The binder covers a patch of helices and loops on a nuclear transport factor 2 family protein from Actinomycetes, where nonpolar side chains lie among acidic ones and exposed backbone. It is a nanobody, with three binding loops (CDR1 to CDR3) on a supporting framework. Every structure and outcome here is a computed prediction, and none comes from an assay.

Target sequence: MTGCDAPTAAERAAATDTLTGLLHALDALDWAGARVYLADRLRTDYTELFGGEPAEQTGDELIAQWQGLLPGFTATQHLVGPALVQRRADGLRLETHVAGQHVVADAPGGQVWAVYGNYLVTLLPAGARYVITDLVLQLHFVNGNTDLPLLAAERATSDPRTPRAG

Starting nanobody: QVQLVEYGGGSVQAGGYLRLSCVASGSNFHTYPNGWYRQAPGKERELVASILFDGRTNYADSVKGRFTISRDNAKNTVYLQMNSLKPEDTAVYYCAALVNDGRWRVYWGQGTQVTVSS

Structure prediction before any mutation:
């Protein structure tokens, strides 16, 4: 960690509210609400969970990716722990534990797929809020039915859940 | 875009074995979760076995100890070795891959018939 100064209390709160806000919006399938926390272009790295390569894409492209998966779960809940926040030359850096619970009711082989790891997040100010420019999942382990992501992707087109009323 | 083609189906007697293969084109197949599914007449499609990009595997209870999923990254191929076959294993077997090509999608093969007679 280089070039770091201690963040102000306001910076720490804003960084944590940004990630928490994104995750709440994703769990609620609130795409417009989720989009406001993403930069116009950002880097993502979910390769420890899904393989493939890190991606650079627009915020709209990332939303489209989540739209192809998250509605296929009957429910999701992403909990984060207290965050470690540092100032960087390119904004703020946030690290926190994440526990992502994913359910497909009545799924053969088990209804739950749970993901445990760290989110490593880079944020820049954008007007009155921060936006995420780099989002990395560092995987610790998964539990449960590892078929659920494939099943959810299928269900996202054939039998998606409905966003919560507002 | 991804195309999956299954090979190796056929008819065998109970206690026999078959090896299915699923050959992929148009993607870096080994970097995505893959699965074998089956559907018997009048039944829902069910997962038989899956393999994650990092090699972790999962099996339906009904096939554990008898079936083995594996992947050959150089050939873009996923295999299902089916030993100690039973009449209840009779079904059309499908290969699937979860791929992110701008959106998460599941690609399916057209299926291969496995018939196990008493």
């Amino acid at each position: 960690m280089t070039g770091c100064d201690a963040p102000t209390a306001a910076e720490r709160a804003a960084a944590t509210d940004t990630l928490t806000g994104l995750l709440h919006a994703l769990d609620a399938l609130d795409w417009a609400g989720a989009r406001v926390y993403l930069a116009d272009r950002l880097r993502t790295d979910y390769t420890e969970l899904f393989g493939g390569e890190p991606a650079e894409q627009t915020g709209d492209e990332l939303i489209a990716q989540w739209q192809g998966l998250l509605p296929g779960f009957t429910a999701t809940q992403h909990l984060v722990g207290p965050a470690l926040v540092q100032r960087r030359a390119d904004g703020l850096r946030l690290e926190t534990h994440v526990a992502g619970q994913h359910v497909v009711a009545d799924a053969p082989g088990g209804q739950v797929w749970a993901v445990y790891g760290n989110y490593l997040v880079t944020l820049l100010p954008a007007g009155a809020r921060y936006v995420i420019t780099d989002l990395v999942l560092q995987l610790h382990f998964v539990n449960g039915n590892t078929d659920l992501p494939l099943l959810a992707a299928e269900r996202a087109t054939s039998d998606p859940r409905t966003p919560r009323a507002g | 875009q991804v195309q999956l083609v299954e090979y190796g189906g056929g008819s065998v007697q109970a206690g026999g074995y078959l090896r299915l293969s699923c050959v992929a084109s148009g993607s870096n197949f080994h970097t995505y979760p893959n699965g074998w599914y089956r559907q018997a007449p009048g039944k829902e499609r069910e997962l038989v076995a899956s393999i994650l990009f990092d090699g972790r595997t999962n099996y339906a209870d009904s096939v554990k100890g008898r079936f083995t999923i594996s992947r050959d990254n150089a050939k873009n191929t996923v295999y299902l070795q089916m030993n100690s076959l039973k009449p209840e294993d009779t079904a059309v077997y499908y290969c699937a891959a979860l791929v992110n090509d701008g959106r998460w999608r599941v690609y399916w093969g057209q299926g291969t018939q496995v018939t196990v007679s008493s």

Numbering is sequential along each chain and follows no antibody scheme. Each candidate makes its swaps in the running best nanobody.

## Candidate 1

Would you expect leucine 52 to tryptophan to loosen the binder's hold?

Result: No, the predicted hold tightens. In CDR2, Leu52 rests against target Thr146. The larger ring keeps that contact and reaches target Phe50, plausibly burying more nonpolar surface. Binder Thr31 and Tyr32 also engage target Gly52. This becomes the running best.

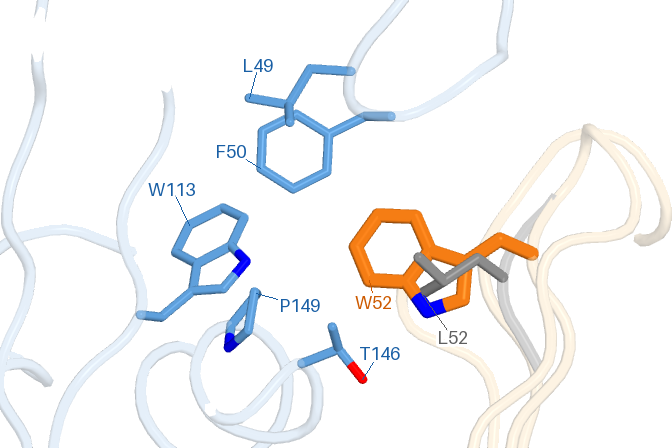
Leucine 52 to tryptophan near target Phe50 and Thr146, with the old side chain gray, the new one orange and target residues blue. Each close-up shows one of several predicted models, with close polar atoms joined by dashes; a bond that most other predictions lack is treated as absent in the text.

## Candidate 2

Are phenylalanine 53 to methionine, asparagine 100 to aspartate and valine 106 to phenylalanine likely to hurt the interaction?

Result: Yes, they likely hurt it badly, and all are discarded. Phe53 in CDR2 spans target Glu48 through Gly51, whereas methionine meets only Phe50. In CDR3, Asp100 loses the hydrogen bond to target Gln65, and Phe106 keeps target Ala153 but leaves Leu150 and Glu154. Any of these losses could contribute.

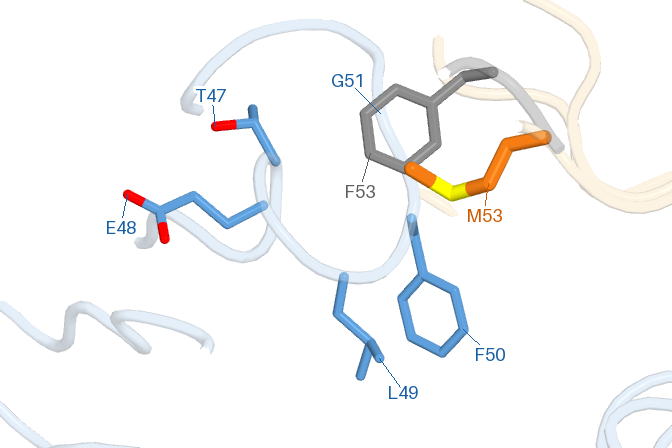
Phenylalanine 53 to methionine beside target Glu48, Leu49, Phe50 and Gly51.

## Candidate 3

Does the arginine 103 to tryptophan variant lose affinity?

Result: Yes, predicted affinity falls, so arginine stays. Arg103 in CDR3 skims the target helix from Ala64 to Gly68. Tryptophan settles on target Ala64, while binder Asn100 loses its packing against target Gln65. A rigid ring may fit this edge less well than a flexible, polar chain.

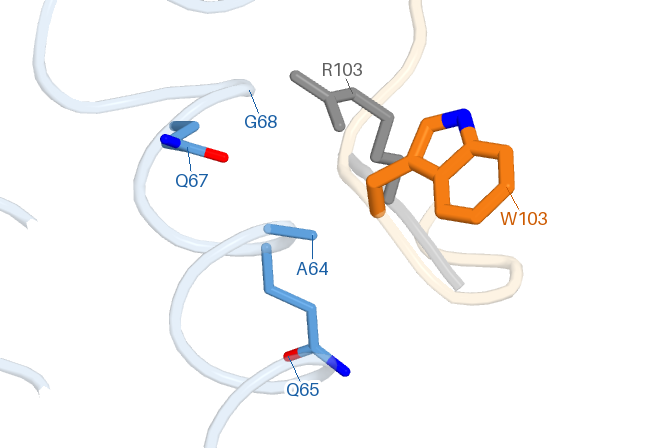
Arginine 103 to tryptophan beside target Ala64, Gln65, Gln67 and Gly68.

## Candidate 4

Do proline 33 to methionine and asparagine 100 to leucine make the nanobody bind better?

Result: Yes, predicted binding goes up. Pro33 in CDR1 only grazes target Phe50, while methionine finds a nonpolar partner in target Leu150. Leu100 still lies against target Gln65, without asparagine's hydrogen bond. Binder His30 now hydrogen-bonds to the backbone of target Phe50 and Gly52, as binder Thr31 and Tyr32 release Gly52. Both swaps carry forward, though neither can be credited alone.

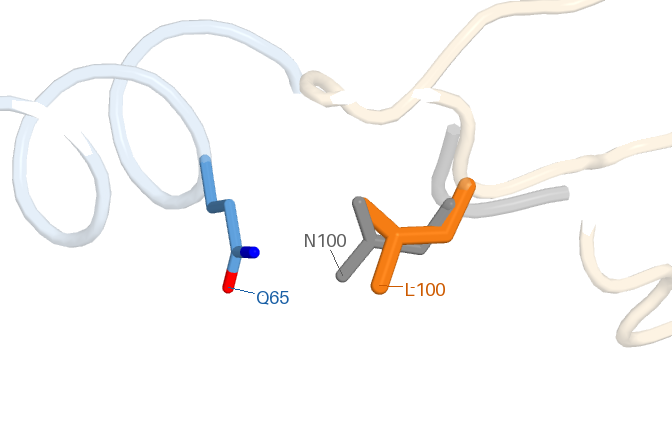
Asparagine 100 to leucine beside target Gln65.

## Candidate 5

How do threonine 31 to isoleucine, tryptophan 52 to leucine and phenylalanine 53 to tryptophan change affinity?

Result: They probably raise it. Trp53 covers target Leu49, Phe50 and Gly51 as phenylalanine does, and adds a hydrogen bond to the Leu49 backbone, which its ring NH is suited to donate. The restored Leu52 gives up a backbone hydrogen bond to target Thr146 and contact with Asp147, which binder Met33 now touches. Position 31 has no lasting contact before or after. The gain at 53 may outweigh the loss at 52, but these swaps are not separated. All three enter the running best.

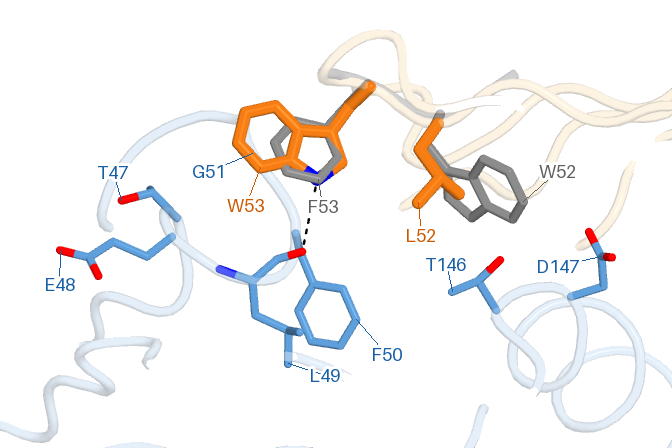
Phenylalanine 53 to tryptophan and tryptophan 52 to leucine, with target Leu49, Phe50, Gly51 and Thr146.

## Candidate 6

Would you expect leucine 52 to isoleucine and leucine 100 to asparagine to loosen the hold?

Result: No, the modelled hold is about the same. Ile52 sits more fully against target Thr146, and Asn100 trades packing on target Gln65 for a hydrogen bond. Glutamine offers both methylene groups and an amide, so either partner may serve. The running best stands.

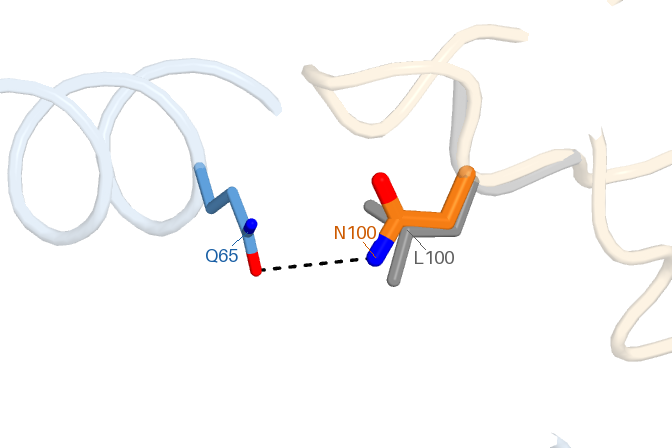
Leucine 100 to asparagine beside target Gln65.

## Candidate 7

Are histidine 30 to tyrosine and tyrosine 32 to tryptophan likely to hurt the interaction?

Result: No, it probably stays much the same. Tyr30 preserves the hydrogen bonds to the target backbone at Phe50 and Gly52. Trp32 keeps target Phe50 and Pro149 and adds Trp113. The larger CDR1 rings touch more without an evident benefit, and neither is kept.

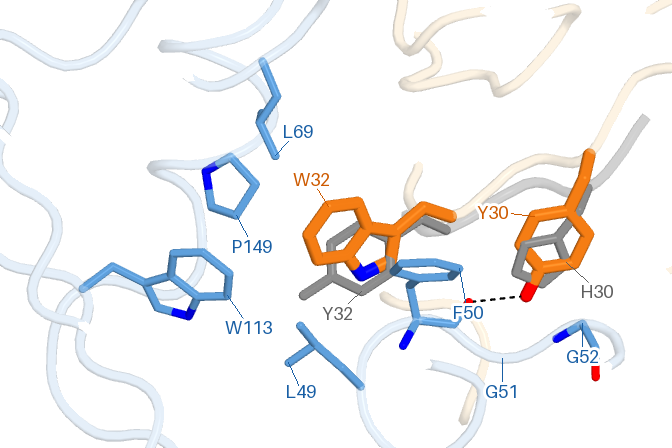
Histidine 30 to tyrosine and tyrosine 32 to tryptophan, with target Phe50, Gly52, Trp113 and Pro149.

## Candidate 8

Does a variant with tyrosine 32 to phenylalanine and leucine 100 to asparagine lose affinity?

Result: No, predicted affinity is roughly preserved. Phe32 contacts target Phe50 and Pro149 just as tyrosine does, suggesting that the hydroxyl is dispensable. Asn100 again hydrogen-bonds to target Gln65. Binder Arg45 loses its salt bridge to target Glu154 at no clear net cost. The running best is unchanged.

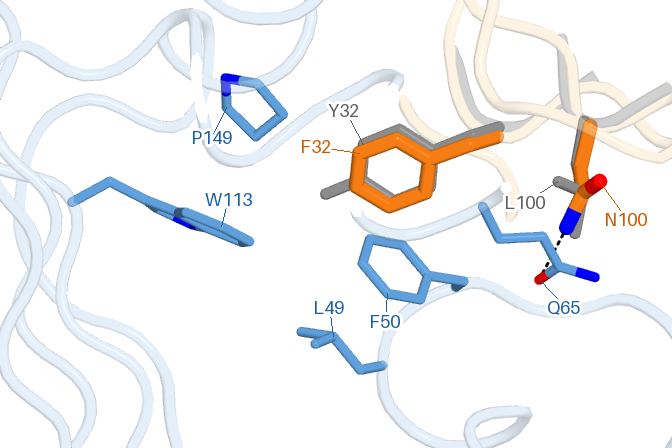
Tyrosine 32 to phenylalanine and leucine 100 to asparagine, with target Phe50, Gln65 and Pro149.

## Candidate 9

Do tyrosine 32 to glycine, arginine 56 to isoleucine and arginine 103 to tyrosine improve binding?

Result: No, computed binding is far worse, and the swaps are dropped. With no side chain, Gly32 loses target Pro149 and hardly reaches Phe50. Ile56 in CDR2 gives up a faint contact with target Val142. Tyr103 leans on target Ala64, as tryptophan does in candidate 3, and binder Trp104 loses target Leu69. Both removing the ring at 32 and adding one at 103 are plausible causes.

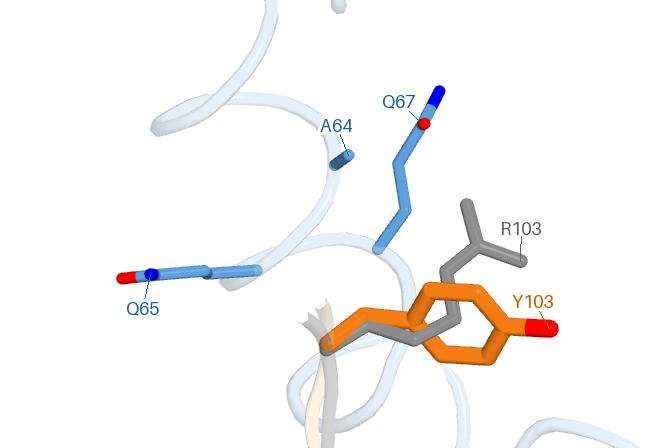
Arginine 103 to tyrosine beside target Ala64, Gln65 and Gln67.

## Candidate 10

How do tyrosine 32 to isoleucine, tryptophan 53 to tyrosine and asparagine 58 to glycine change affinity?

Result: They probably lower it, so none is kept. Ile32 holds target Phe50 but misses Pro149. Tyr53 packs much like tryptophan, though its hydrogen bond shifts from the backbone of target Leu49 to that of Glu48. Target Asp147 loses hydrogen bonds from binder Asn58 and Ser50 in CDR2 and gains one from Tyr37, which may not compensate.

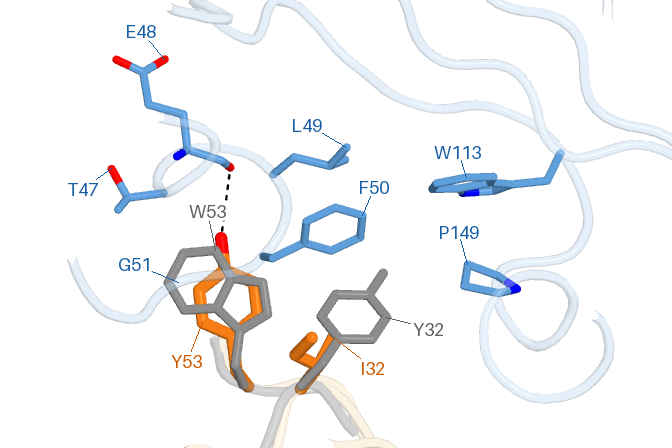
Tryptophan 53 to tyrosine and tyrosine 32 to isoleucine, with target Glu48, Leu49, Phe50 and Pro149.

## Candidate 11

Would you expect asparagine 58 to glutamine and leucine 98 to aspartate to loosen the hold?

Result: Yes, the predicted hold loosens greatly, and the running best stays. Leu98 in CDR3 covers target Pro149 and Leu150, a nonpolar spot where burying a charge should be costly. The nanobody is modelled in a different pose, with Asp98 forming salt bridges to target Arg88 and Arg93 but also lying near the like-charged Asp90. Gln58 lacks asparagine's bond to target Asp147. New salt bridges alone do not signal a better design.

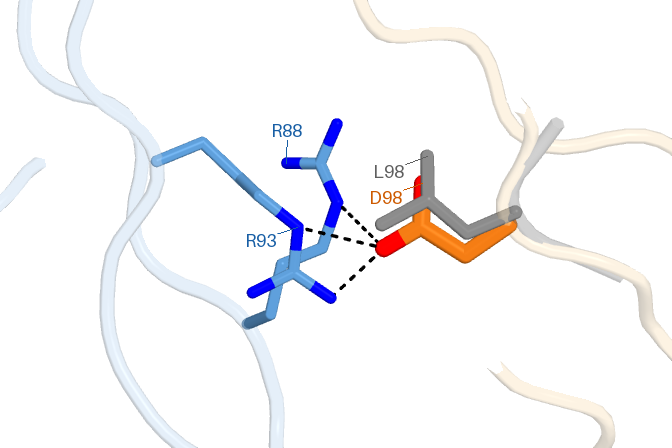
Leucine 98 to aspartate near target Arg88 and Arg93, with the old binder laid onto the new pose.

## Candidate 12

Are alanine 97 to valine, leucine 100 to arginine and valine 106 to glycine likely to hurt the interaction?

Result: Yes, they likely hurt it, and they are set aside. Val97 still only brushes target Leu150, and Arg100 still lies against target Gln65. The clearest change is at 106, where glycine gives up most of valine's contact with target Leu150, Ala153 and Glu154. Poorer coverage of that helix may explain the decline.

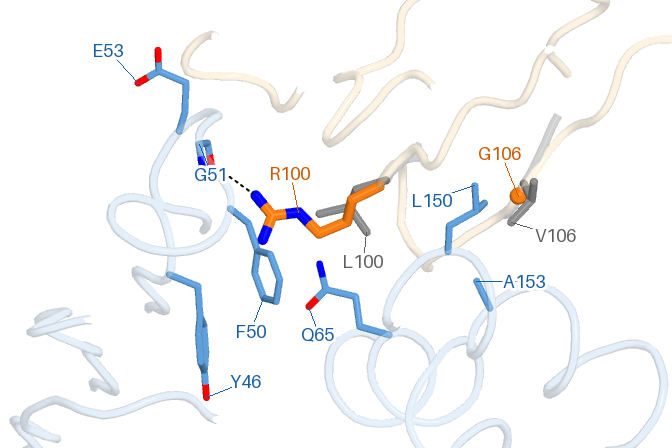
Leucine 100 to arginine and valine 106 to glycine, with target Gln65, Leu150 and Ala153.

## Candidate 13

Does a variant with methionine 33 to glutamine and arginine 105 to asparagine lose affinity?

Result: No, affinity is expected to stay about level. Glutamine, similar to methionine in length, still reaches target Leu150 and replaces packing on Asp147 with a hydrogen bond. Position 105 in CDR3 makes no consistent contact in either form. Neither swap is adopted.

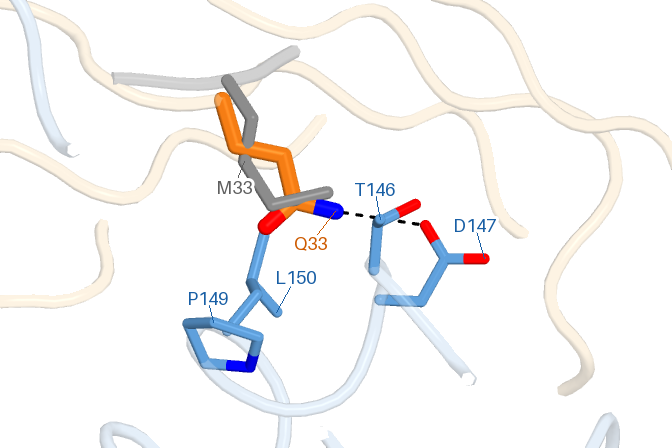
Methionine 33 to glutamine beside target Asp147 and Leu150.

## Candidate 14

Do histidine 30 to arginine and alanine 96 to methionine make the nanobody bind better?

Result: No, it is predicted to bind worse, so both are dropped. Arg30 keeps the backbone hydrogen bond to target Phe50 but loses the one to Gly52, along with contact at Gly51. Met96, at the base of CDR3, presses on target Leu150, which alanine scarcely reaches, while binder Trp108 lets go of target Glu154. Either swap could be responsible.

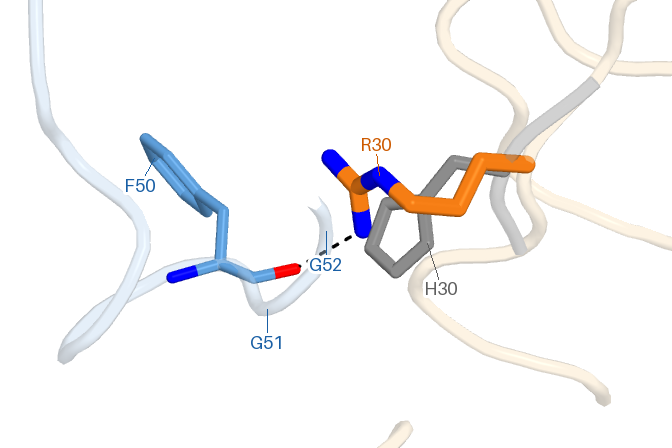
Histidine 30 to arginine beside target Phe50, Gly51 and Gly52.

## Candidate 15

How does alanine 96 to leucine change affinity?

Result: It probably leaves it about unchanged. Like methionine, Leu96 gains target Leu150 while binder Trp108 loses target Glu154. Here binder Tyr37 picks up a hydrogen bond to that glutamate, so gains and losses may cancel. Alanine stays.

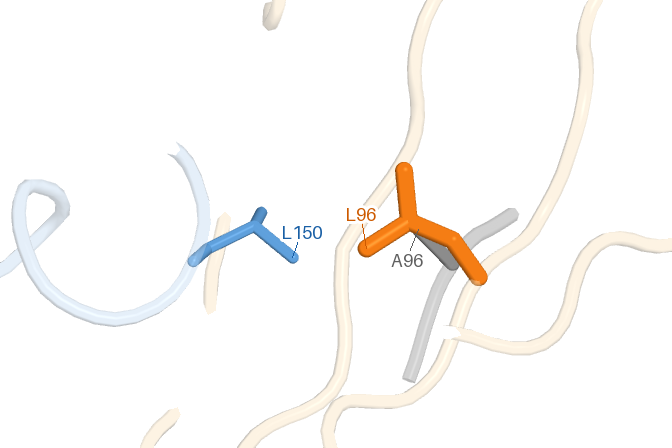
Alanine 96 to leucine beside target Leu150.

## The design and its target

Candidate 5 is the overall best, with a confidently modelled interface and far better predicted binding than the start. It carries threonine 31 to isoleucine, proline 33 to methionine, phenylalanine 53 to tryptophan and asparagine 100 to leucine. Position 52 is back to leucine.

Final nanobody: QVQLVEYGGGSVQAGGYLRLSCVASGSNFHIYMNGWYRQAPGKERELVASILWDGRTNYADSVKGRFTISRDNAKNTVYLQMNSLKPEDTAVYYCAALVLDGRWRVYWGQGTQVTVSS

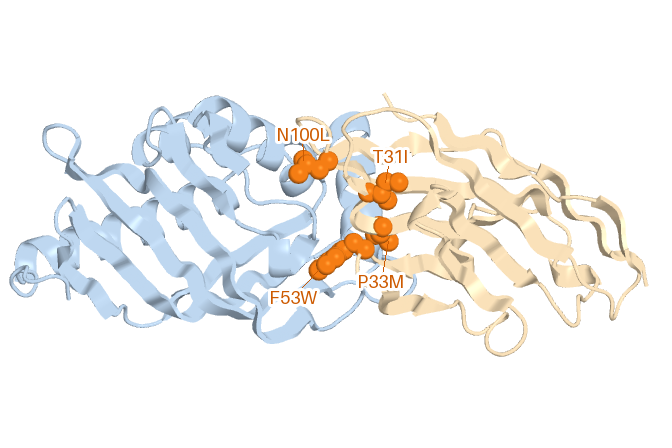
The final complex, with the target pale blue, the binder pale orange and side chains that differ from the start as orange spheres.

Most swaps come in groups, so preferences at single positions are inferences. Around target Phe50 and the adjoining glycine loop, the predictions favor binder rings: tryptophan at 53 and histidine or tyrosine at 30, both hydrogen-bonding to backbone, and an aromatic at 32 that also reaches target Pro149. Binder Trp104 lies here too, though it is never varied.

Around target Leu150, they favor nonpolar Leu98, compact Val106 and methionine or glutamine at 33. The target's acids take polar partners, with binder Ser50 and Asn58 at Asp147, and framework Arg45 and Trp108 at Glu154. Binder position 100 accepts leucine or asparagine.

The predictions argue against an aromatic at 103, a negative charge at 98 and losing the ring at 32. Less directly, they discourage methionine at 53, arginine at 30, replacing Asn58, and glycine or phenylalanine at 106.